# Designing a minibinder for a rhodanese-like protein

The target is a rhodanese-like protein from Lactobacillaceae: MIVYSTDINAASRVAFAALWTGVNNIKIIDGGYKGWTKSDYQVKTGRATLPKTATDFGVEVPANPQYEIKTPAEVVAQQKQDPDLVLASTRSWQEFTGVVSGYSYIKDKGEPKGAVYAKSSLTSADVAYLLNKDGTIKDVSQIAPAWEKWGIKSTSNIDFYCGTGWRAATAFFIAYQGGWKNIHLYDGGWYAWDKANKKDAATYPVQVGDPHSDKVKYLD

Our starting binder is: DEFERLIRTLREQFDAEAERLAENSDEPVSPFRMRARRTDEALDLELILPGRPDAPVFVHPER

Predicted starting complex, target first:
């Protein structure tokens, strides 16, 4: 299955939904729509050669439920089972350190307590660090050194997240293509965690500031 | 068939996404839209995701 958009995060989110249903042969077009002219679009409208007897995506829907973590409560359950769970924020540095919330509809600033910086984006609207200058997706080997500075390793148990899960889908697929196995998309993101923190800060603690600094504070 | 399952799943997930965004926004959220073109040999999808009306997603089943 081939997926593309002018917005790589939108393409990645659709690709994740397909993976969740059981489509395991997914290709996201590098460079987004920039790598495809309108004339290339005509080539893409050609006939399919798929067998008429093609089988189902799998046995049950969802066939790959393990990749999706929906709620803050599910994250907390993961943390209880594995204290080494990595909450990998794909949010910009300004969002991650609480300088901005990144979204007009999210007033509160911060991250889930214990979150680490999965350098991915410059703003809430991009994943510019994950892309080459020509708009192609970087290989995981180009990105992993920055992630390793924050304890994010190919062998880690990882939840990738952002505000609402779209930027994190791009990061997830980079790791997935790199052969990383124990990876998940937490699609509730900061949005759901902030709401849960307001109801029960002790269960859903928040950090505000750079956790490597002496100025980080906790809402717990 | 497998395309019908994919279409149903995409609609279910992005209809749920649209509800979640609308529930947590004071502003209107652009709806999920999906357009399919079927030939005897292929099904091509164009999706407009909730809140992203200017960035269509194109899906071509693997041949």
């Amino acid at each position: 299955m081939i997926v593309y958009s002018t917005d790589i995060n939108a393409a990645s989110r659709v690709a994740f939904a397909a993976l969740w249903t059981g489509v395991n042969n997914i290709k996201i077009i590098d460079g987004g729509y920039k790598g495809w002219t309108k004339s290339d679009y005509q080539v893409k409208t050609g006939r399919a050669t798929l067998p008429k007897t093609a089988t189902d995506f799998g046995v049950e829907v969802p066939a790959n439920p393990q990749y999706e973590i929906k709620t803050p409560a599910e994250v907390v359950a993961q943390q209880k089972q594995d204290p080494d769970l990595v909450l990998a924020s794909t949010r910009s540095w300004q969002e991650f350190t609480g300088v901005v919330s990144g979204y007009s509809y999210i007033k509160d600033k911060g991250e889930p307590k214990g979150a680490v910086y999965a350098k991915s984006s410059l703003t809430s609207a991009d994943v510019a660090y994950l892309l080459n200058k020509d708009g192609t997706i970087k290989d995981v080997s180009q990105i992993a050194p920055a992630w390793e500075k924050w304890g994010i390793k190919s062998t880690s148990n990882i939840d990738f997240y952002c505000g609402t899960g779209w930027r994190a889908a791009t990061a997830f697929f980079i790791a997935y293509q790199g052969g990383w196995k124990n990876i998940h998309l937490y699609d509730g993101g900061w949005y759901a965690w902030d709401k849960a923190n307001k109801k029960d800060a002790a269960t859903y603690p928040v950090q505000v500031g750079d956790p490597h600094s002496d100025k980080v504070k906790y809402l717990d | 068939d497998e395309f019908e399952r994919l279409i149903r799943t995409l609609r279910e997930q992005f209809d749920a996404e649209a509800e979640r965004l609308a529930e947590n926004s004071d502003e209107p959220v652009s709806p999920f839209r999906m357009r399919a073109r079927r030939t005897d040999e292929a099904l091509d999808l164009e999706l407009i995701l909730p809140g992203r009306p200017d960035a269509p997603v194109f899906v071509h089943p693997e041949r």

Every structure and effect we discuss comes from a prediction of how the two chains fit together, not from measurement.

## 1. Binder position 37

We begin with valine in place of Arg37, and computed binding holds about level. Neither side chain on this first strand keeps hold of the target, although the pose shifts. We stay with the starting design.

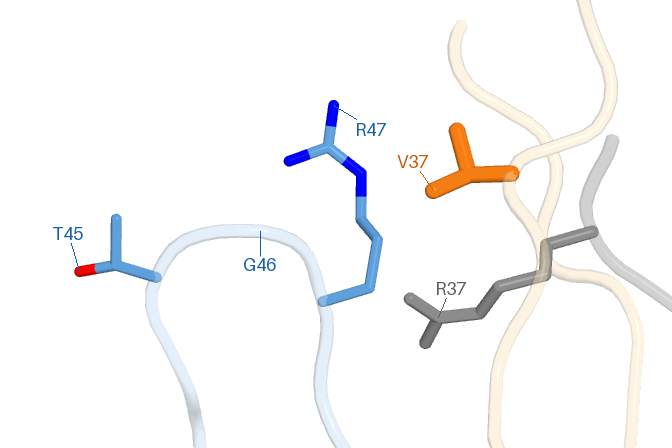
Valine in place of Arg37 near target Thr45, Gly46 and Arg47, with the old side chain gray, the new orange and the target's residues blue. These views use one predicted model apiece and draw its polar contacts as dashes; some don't hold up in repeat predictions, and the text doesn't count them.

## 2. Binder position 61

With glutamine in place of Pro61, computed binding goes up. Proline made no lasting contact from the third strand. Glutamine lies against target Met1 and hydrogen-bonds to its backbone, plausibly securing this end of the strand. The pose shifts too, bringing binder Leu47 onto target Val14. This becomes our working design.

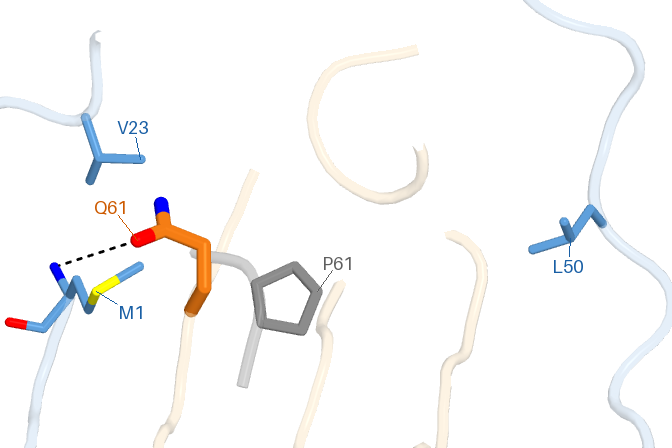
Glutamine in place of Pro61, with target Met1, Val23 and Leu50.

## 3. Binder position 14

Threonine in place of Phe14 sends computed binding sharply down. The ring reached from the binder's helix to target Arg13 and Val14, a surface that small, polar threonine probably cannot cover. The model finds no reliable placement for this candidate, and we keep phenylalanine.

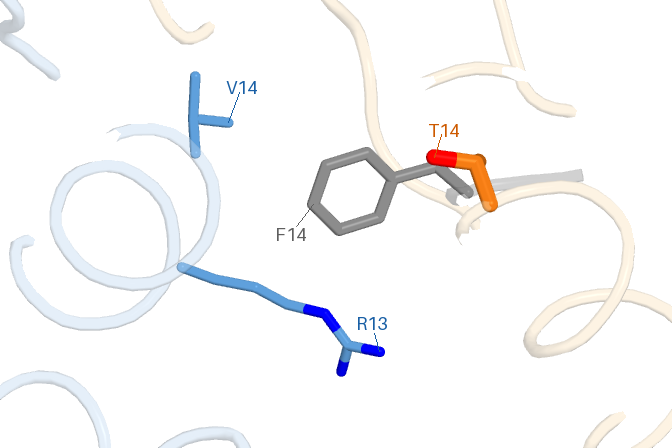
Threonine in place of Phe14, with target Arg13 and Val14.

## 4. Binder positions 5 and 6

Next come asparagine in place of Arg5 and methionine in place of Leu6. Computed binding goes down. Early in the helix, the shorter asparagine loses arginine's contact with target Thr21, while methionine keeps target Met1 but misses Ala18. Either loss could be responsible, and neither change stays.

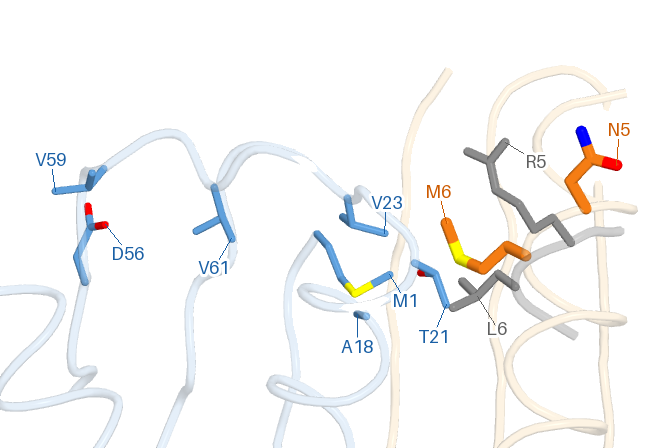
Asparagine in place of Arg5 and methionine in place of Leu6, with target Met1, Ala18, Thr21 and Val23.

## 5. Binder position 10

Put phenylalanine in place of Leu10, and computed binding rises. From the binder's helix, leucine reached only target Ala17; the ring spans Val14, Ala17 and Ala18. Such small nonpolar side chains leave room for a broad aromatic partner, which likely explains the gain. Phe10 joins the working design.

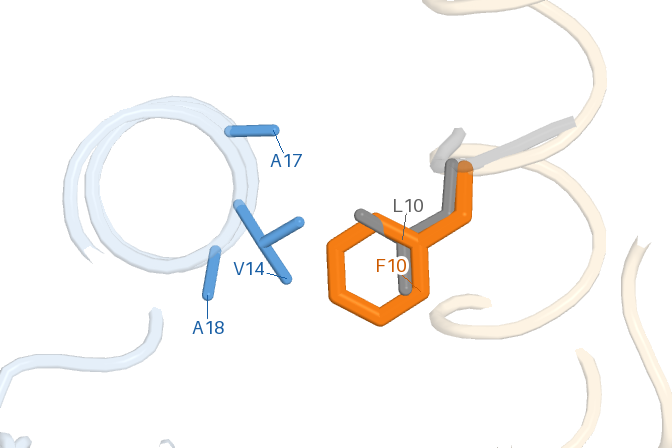
Phenylalanine in place of Leu10, with target Val14, Ala17 and Ala18.

## 6. Binder positions 14 and 62

This candidate has proline in place of Phe14 and leucine in place of Glu62, and computed binding falls steeply. The ring's contacts with target Arg13, Val14 and Ala17 vanish, and proline tends to disrupt helices. Glu62, on the third strand, only grazed the target, so position 14 is the likelier culprit. We discard both.

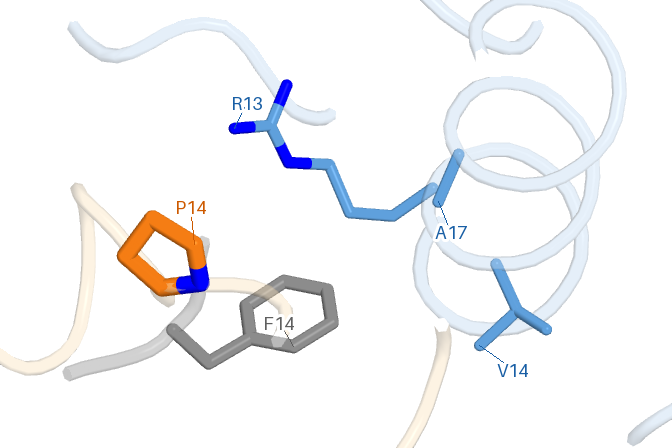
Proline in place of Phe14, with target Arg13, Val14 and Ala17.

## 7. Binder position 49

With isoleucine in place of Leu49, computed binding drops. This loop residue still meets target Ala10 and Trp166 but loses Arg13 and Val14. The two side chains are the same size, so shape seems to matter: isoleucine branches closer to the backbone. Leucine stays.

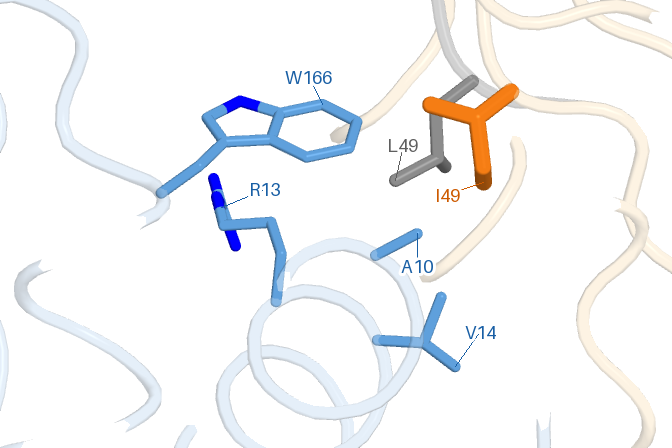
Isoleucine in place of Leu49, with target Ala10, Arg13, Val14 and Trp166.

## 8. Binder positions 10 and 21

Now take leucine in place of Phe10 and tyrosine in place of Leu21, both in the helix. Computed binding goes down. Leucine again reaches only target Ala17, and tyrosine finds no stable partner where Leu21 brushed target Thr164. That fits the earlier benefit of Phe10, though tyrosine may share the blame. We keep neither.

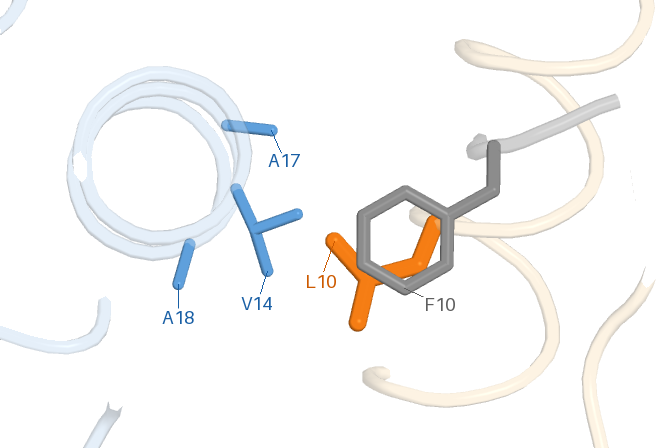
Leucine in place of Phe10, with target Val14, Ala17 and Ala18.

## 9. Binder position 58

Methionine in place of Phe58 leaves computed binding essentially unchanged. Both rest against target Tyr4 and pair with it through backbone hydrogen bonds, so this third-strand position apparently does not require a ring. The working design retains phenylalanine.

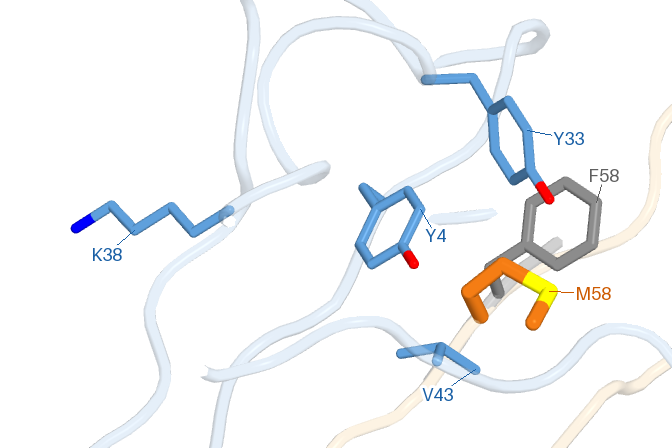
Methionine in place of Phe58, with target Tyr4, Tyr33, Lys38 and Val43.

## 10. Binder positions 27, 57 and 62

We combine aspartate in place of Glu27, isoleucine in place of Val57 and leucine in place of Glu62. Computed binding plunges, and the predicted arrangement becomes too uncertain to read. Loop residue Glu27 and strand residue Glu62 had little contact, whereas Val57 nestled among target Ser5, Ala10, Ala11 and Val14. Crowding there is plausible but untested on its own. All three are dropped.

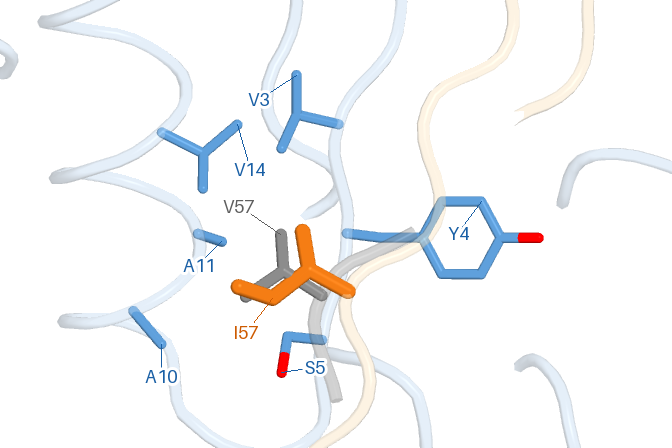
Isoleucine in place of Val57, with target Ser5, Ala10, Ala11 and Val14.

## 11. Binder positions 14, 20 and 62

Here we have tyrosine in place of Phe14, methionine in place of Arg20 and phenylalanine in place of Glu62. Computed binding declines. Tyrosine keeps target Arg13 and Val14 but loses Ala17. Methionine removes a positive charge near target Arg13 yet only skims Tyr191, and Phe62 finds no partner. Hydrogen bonds from binder Thr9 and Gln13 also disappear. We cannot single out a cause, and the working design stands.

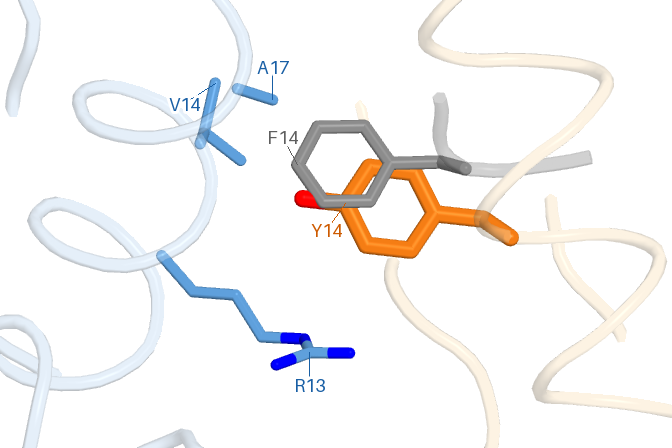
Tyrosine in place of Phe14, with target Arg13, Val14 and Ala17.

## 12. Binder positions 43 and 58

With phenylalanine in place of Leu43 and proline in place of Phe58, computed binding goes far down. No dependable arrangement emerges. Proline lacks the backbone hydrogen used in strand pairing, so it probably breaks the link to target Tyr4. Leu43, on the second strand, had no regular target contact, but enlarging it could disturb the fold. Neither change survives.

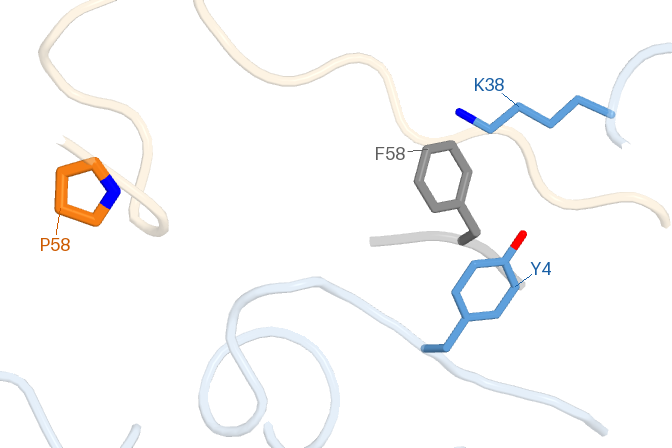
Proline in place of Phe58, laid onto the working design's pose, with target Tyr4 and Lys38.

## 13. Binder positions 37 and 42

Valine in place of Arg37, together with valine in place of Ala42, takes computed binding up. The contacts explain little: Val37 just brushes target Val43, and position 42 stays clear of the target. Valine favors strands, so the pair may steady the binder's sheet. Val37 alone made no real difference in the starting design, but Val42 is never tested alone. Both enter the working design.

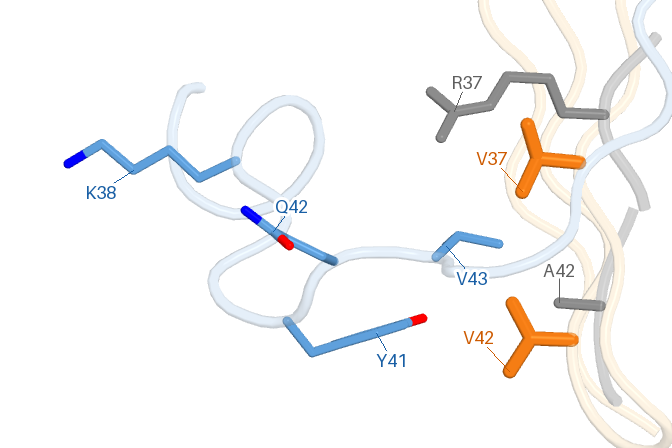
Valine in place of both Arg37 and Ala42, with target Lys38, Tyr41, Gln42 and Val43.

## 14. Binder positions 57 and 58

Consider leucine in place of Val57 and tryptophan in place of Phe58. Computed binding drops sharply. Tryptophan adds contacts with target Gly32 and Tyr33, but leucine loses target Ala11, and binder Pro56 loses its backbone hydrogen bond to target Ser5. The extra bulk may unseat the strand, so more contact need not mean a better fit. We leave both behind.

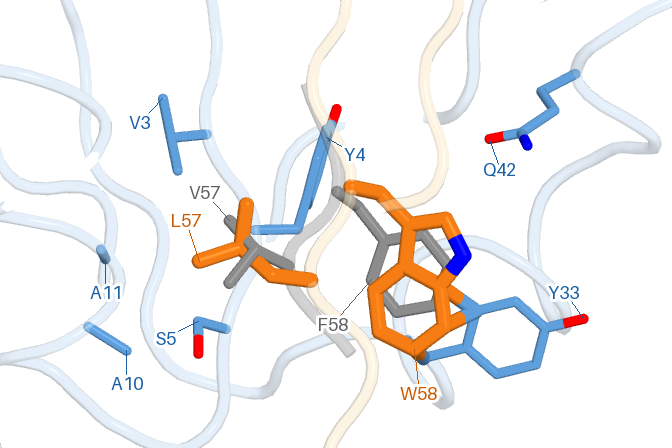
Leucine in place of Val57 and tryptophan in place of Phe58, with target Tyr4, Ser5, Ala11 and Tyr33.

## 15. Binder position 14

For glutamine in place of Phe14, computed binding is far lower. The polar side chain holds none of the ring's partners, target Arg13, Val14 and Ala17, and hydrogen bonds from binder Thr9 and Gln13 go as the pose moves. Length without a nonpolar face seems insufficient. Phenylalanine remains.

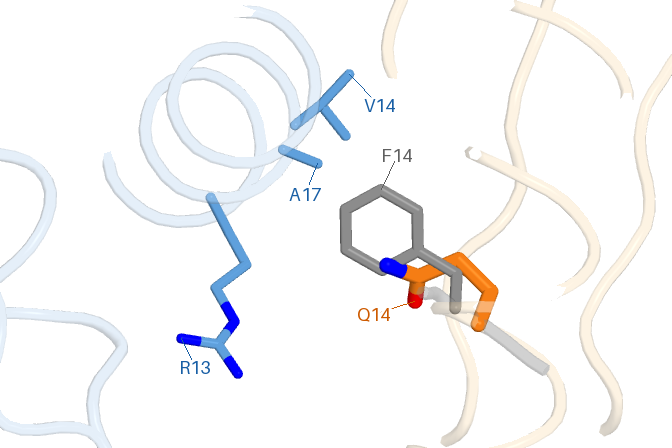
Glutamine in place of Phe14, with target Arg13, Val14 and Ala17.

## 16. Binder positions 2, 20 and 24

Along the helix, we try isoleucine in place of Glu2, methionine in place of Arg20 and aspartate in place of Asn24. Computed binding goes up. Isoleucine meets target Val23, where glutamate had no partner. Arginine merely grazed target Asp187; methionine lies against target Tyr191, with a backbone hydrogen bond too. Aspartate keeps asparagine's hold on Tyr191 and turns a hydrogen bond with target Lys195 into a salt bridge. Any of these could help, and all three carry forward.

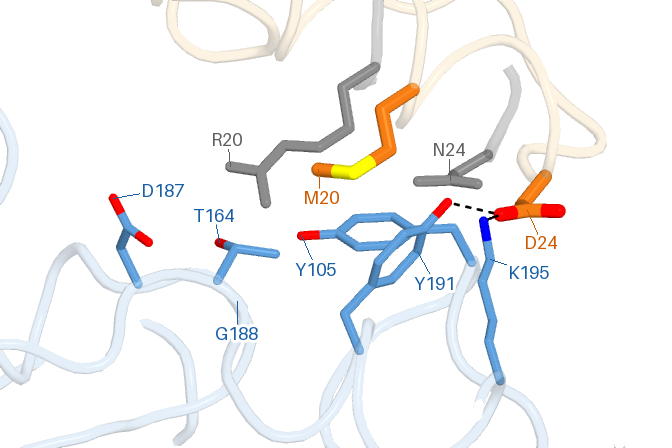
Aspartate in place of Asn24 and methionine in place of Arg20, with target Asp187, Tyr191 and Lys195.

## 17. Binder position 14

Lysine in place of Phe14 brings computed binding a long way down. It gives up the ring's nonpolar contacts and sets a positive charge beside target Arg13, which should repel it. Binder Glu17 also lets go of target Trp166. We keep Phe14.

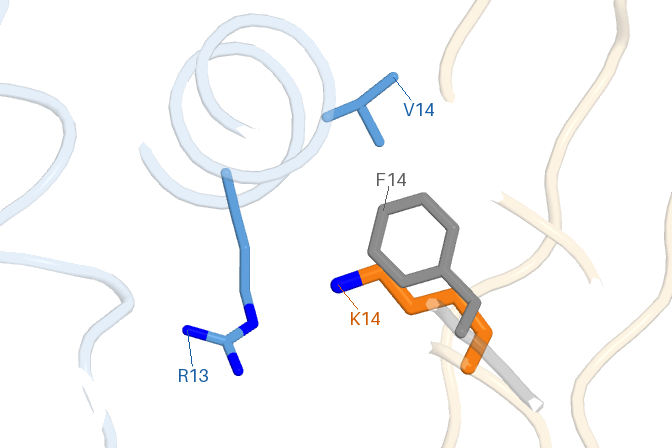
Lysine in place of Phe14, with target Arg13 and Val14.

## What the predictions favor

Our best design is candidate 16, carrying Ile2, Phe10, Met20, Asp24, Val37, Val42 and Gln61. Its computed binding is far above the start's, and its interface is confidently predicted.

Its sequence is: DIFERLIRTFREQFDAEAEMLAEDSDEPVSPFRMRAVRTDEVLDLELILPGRPDAPVFVHQER

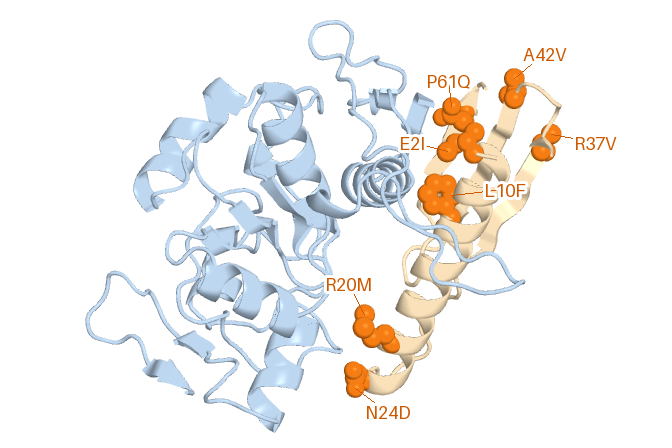
The final complex, with the target pale blue, the binder pale orange and side chains that differ from the start as orange spheres.

So what does this target want? The predictions favor nonpolar cover for the helix around its Val14, supplied by binder Phe10, Phe14, Leu49 and Val57. Phenylalanine beats leucine at 10, every candidate replacing Phe14 fares worse, and leucine beats isoleucine at 49. Valine looks safest at 57, though larger residues appear there only alongside other changes.

They also favor a binder strand paired with target Ile2, Tyr4 and Ser5. Phenylalanine or methionine serves at 58, and glutamine improves on proline at 61. Toward the edges, the favored combination sets nonpolar Ile2 and Met20 against target Val23 and Tyr191, and acidic Asp24 against target Lys195.

For predicted binding, avoid polar or positive side chains at binder position 14, and be wary of proline in the helix or at 58, and of added bulk at 57 and 58.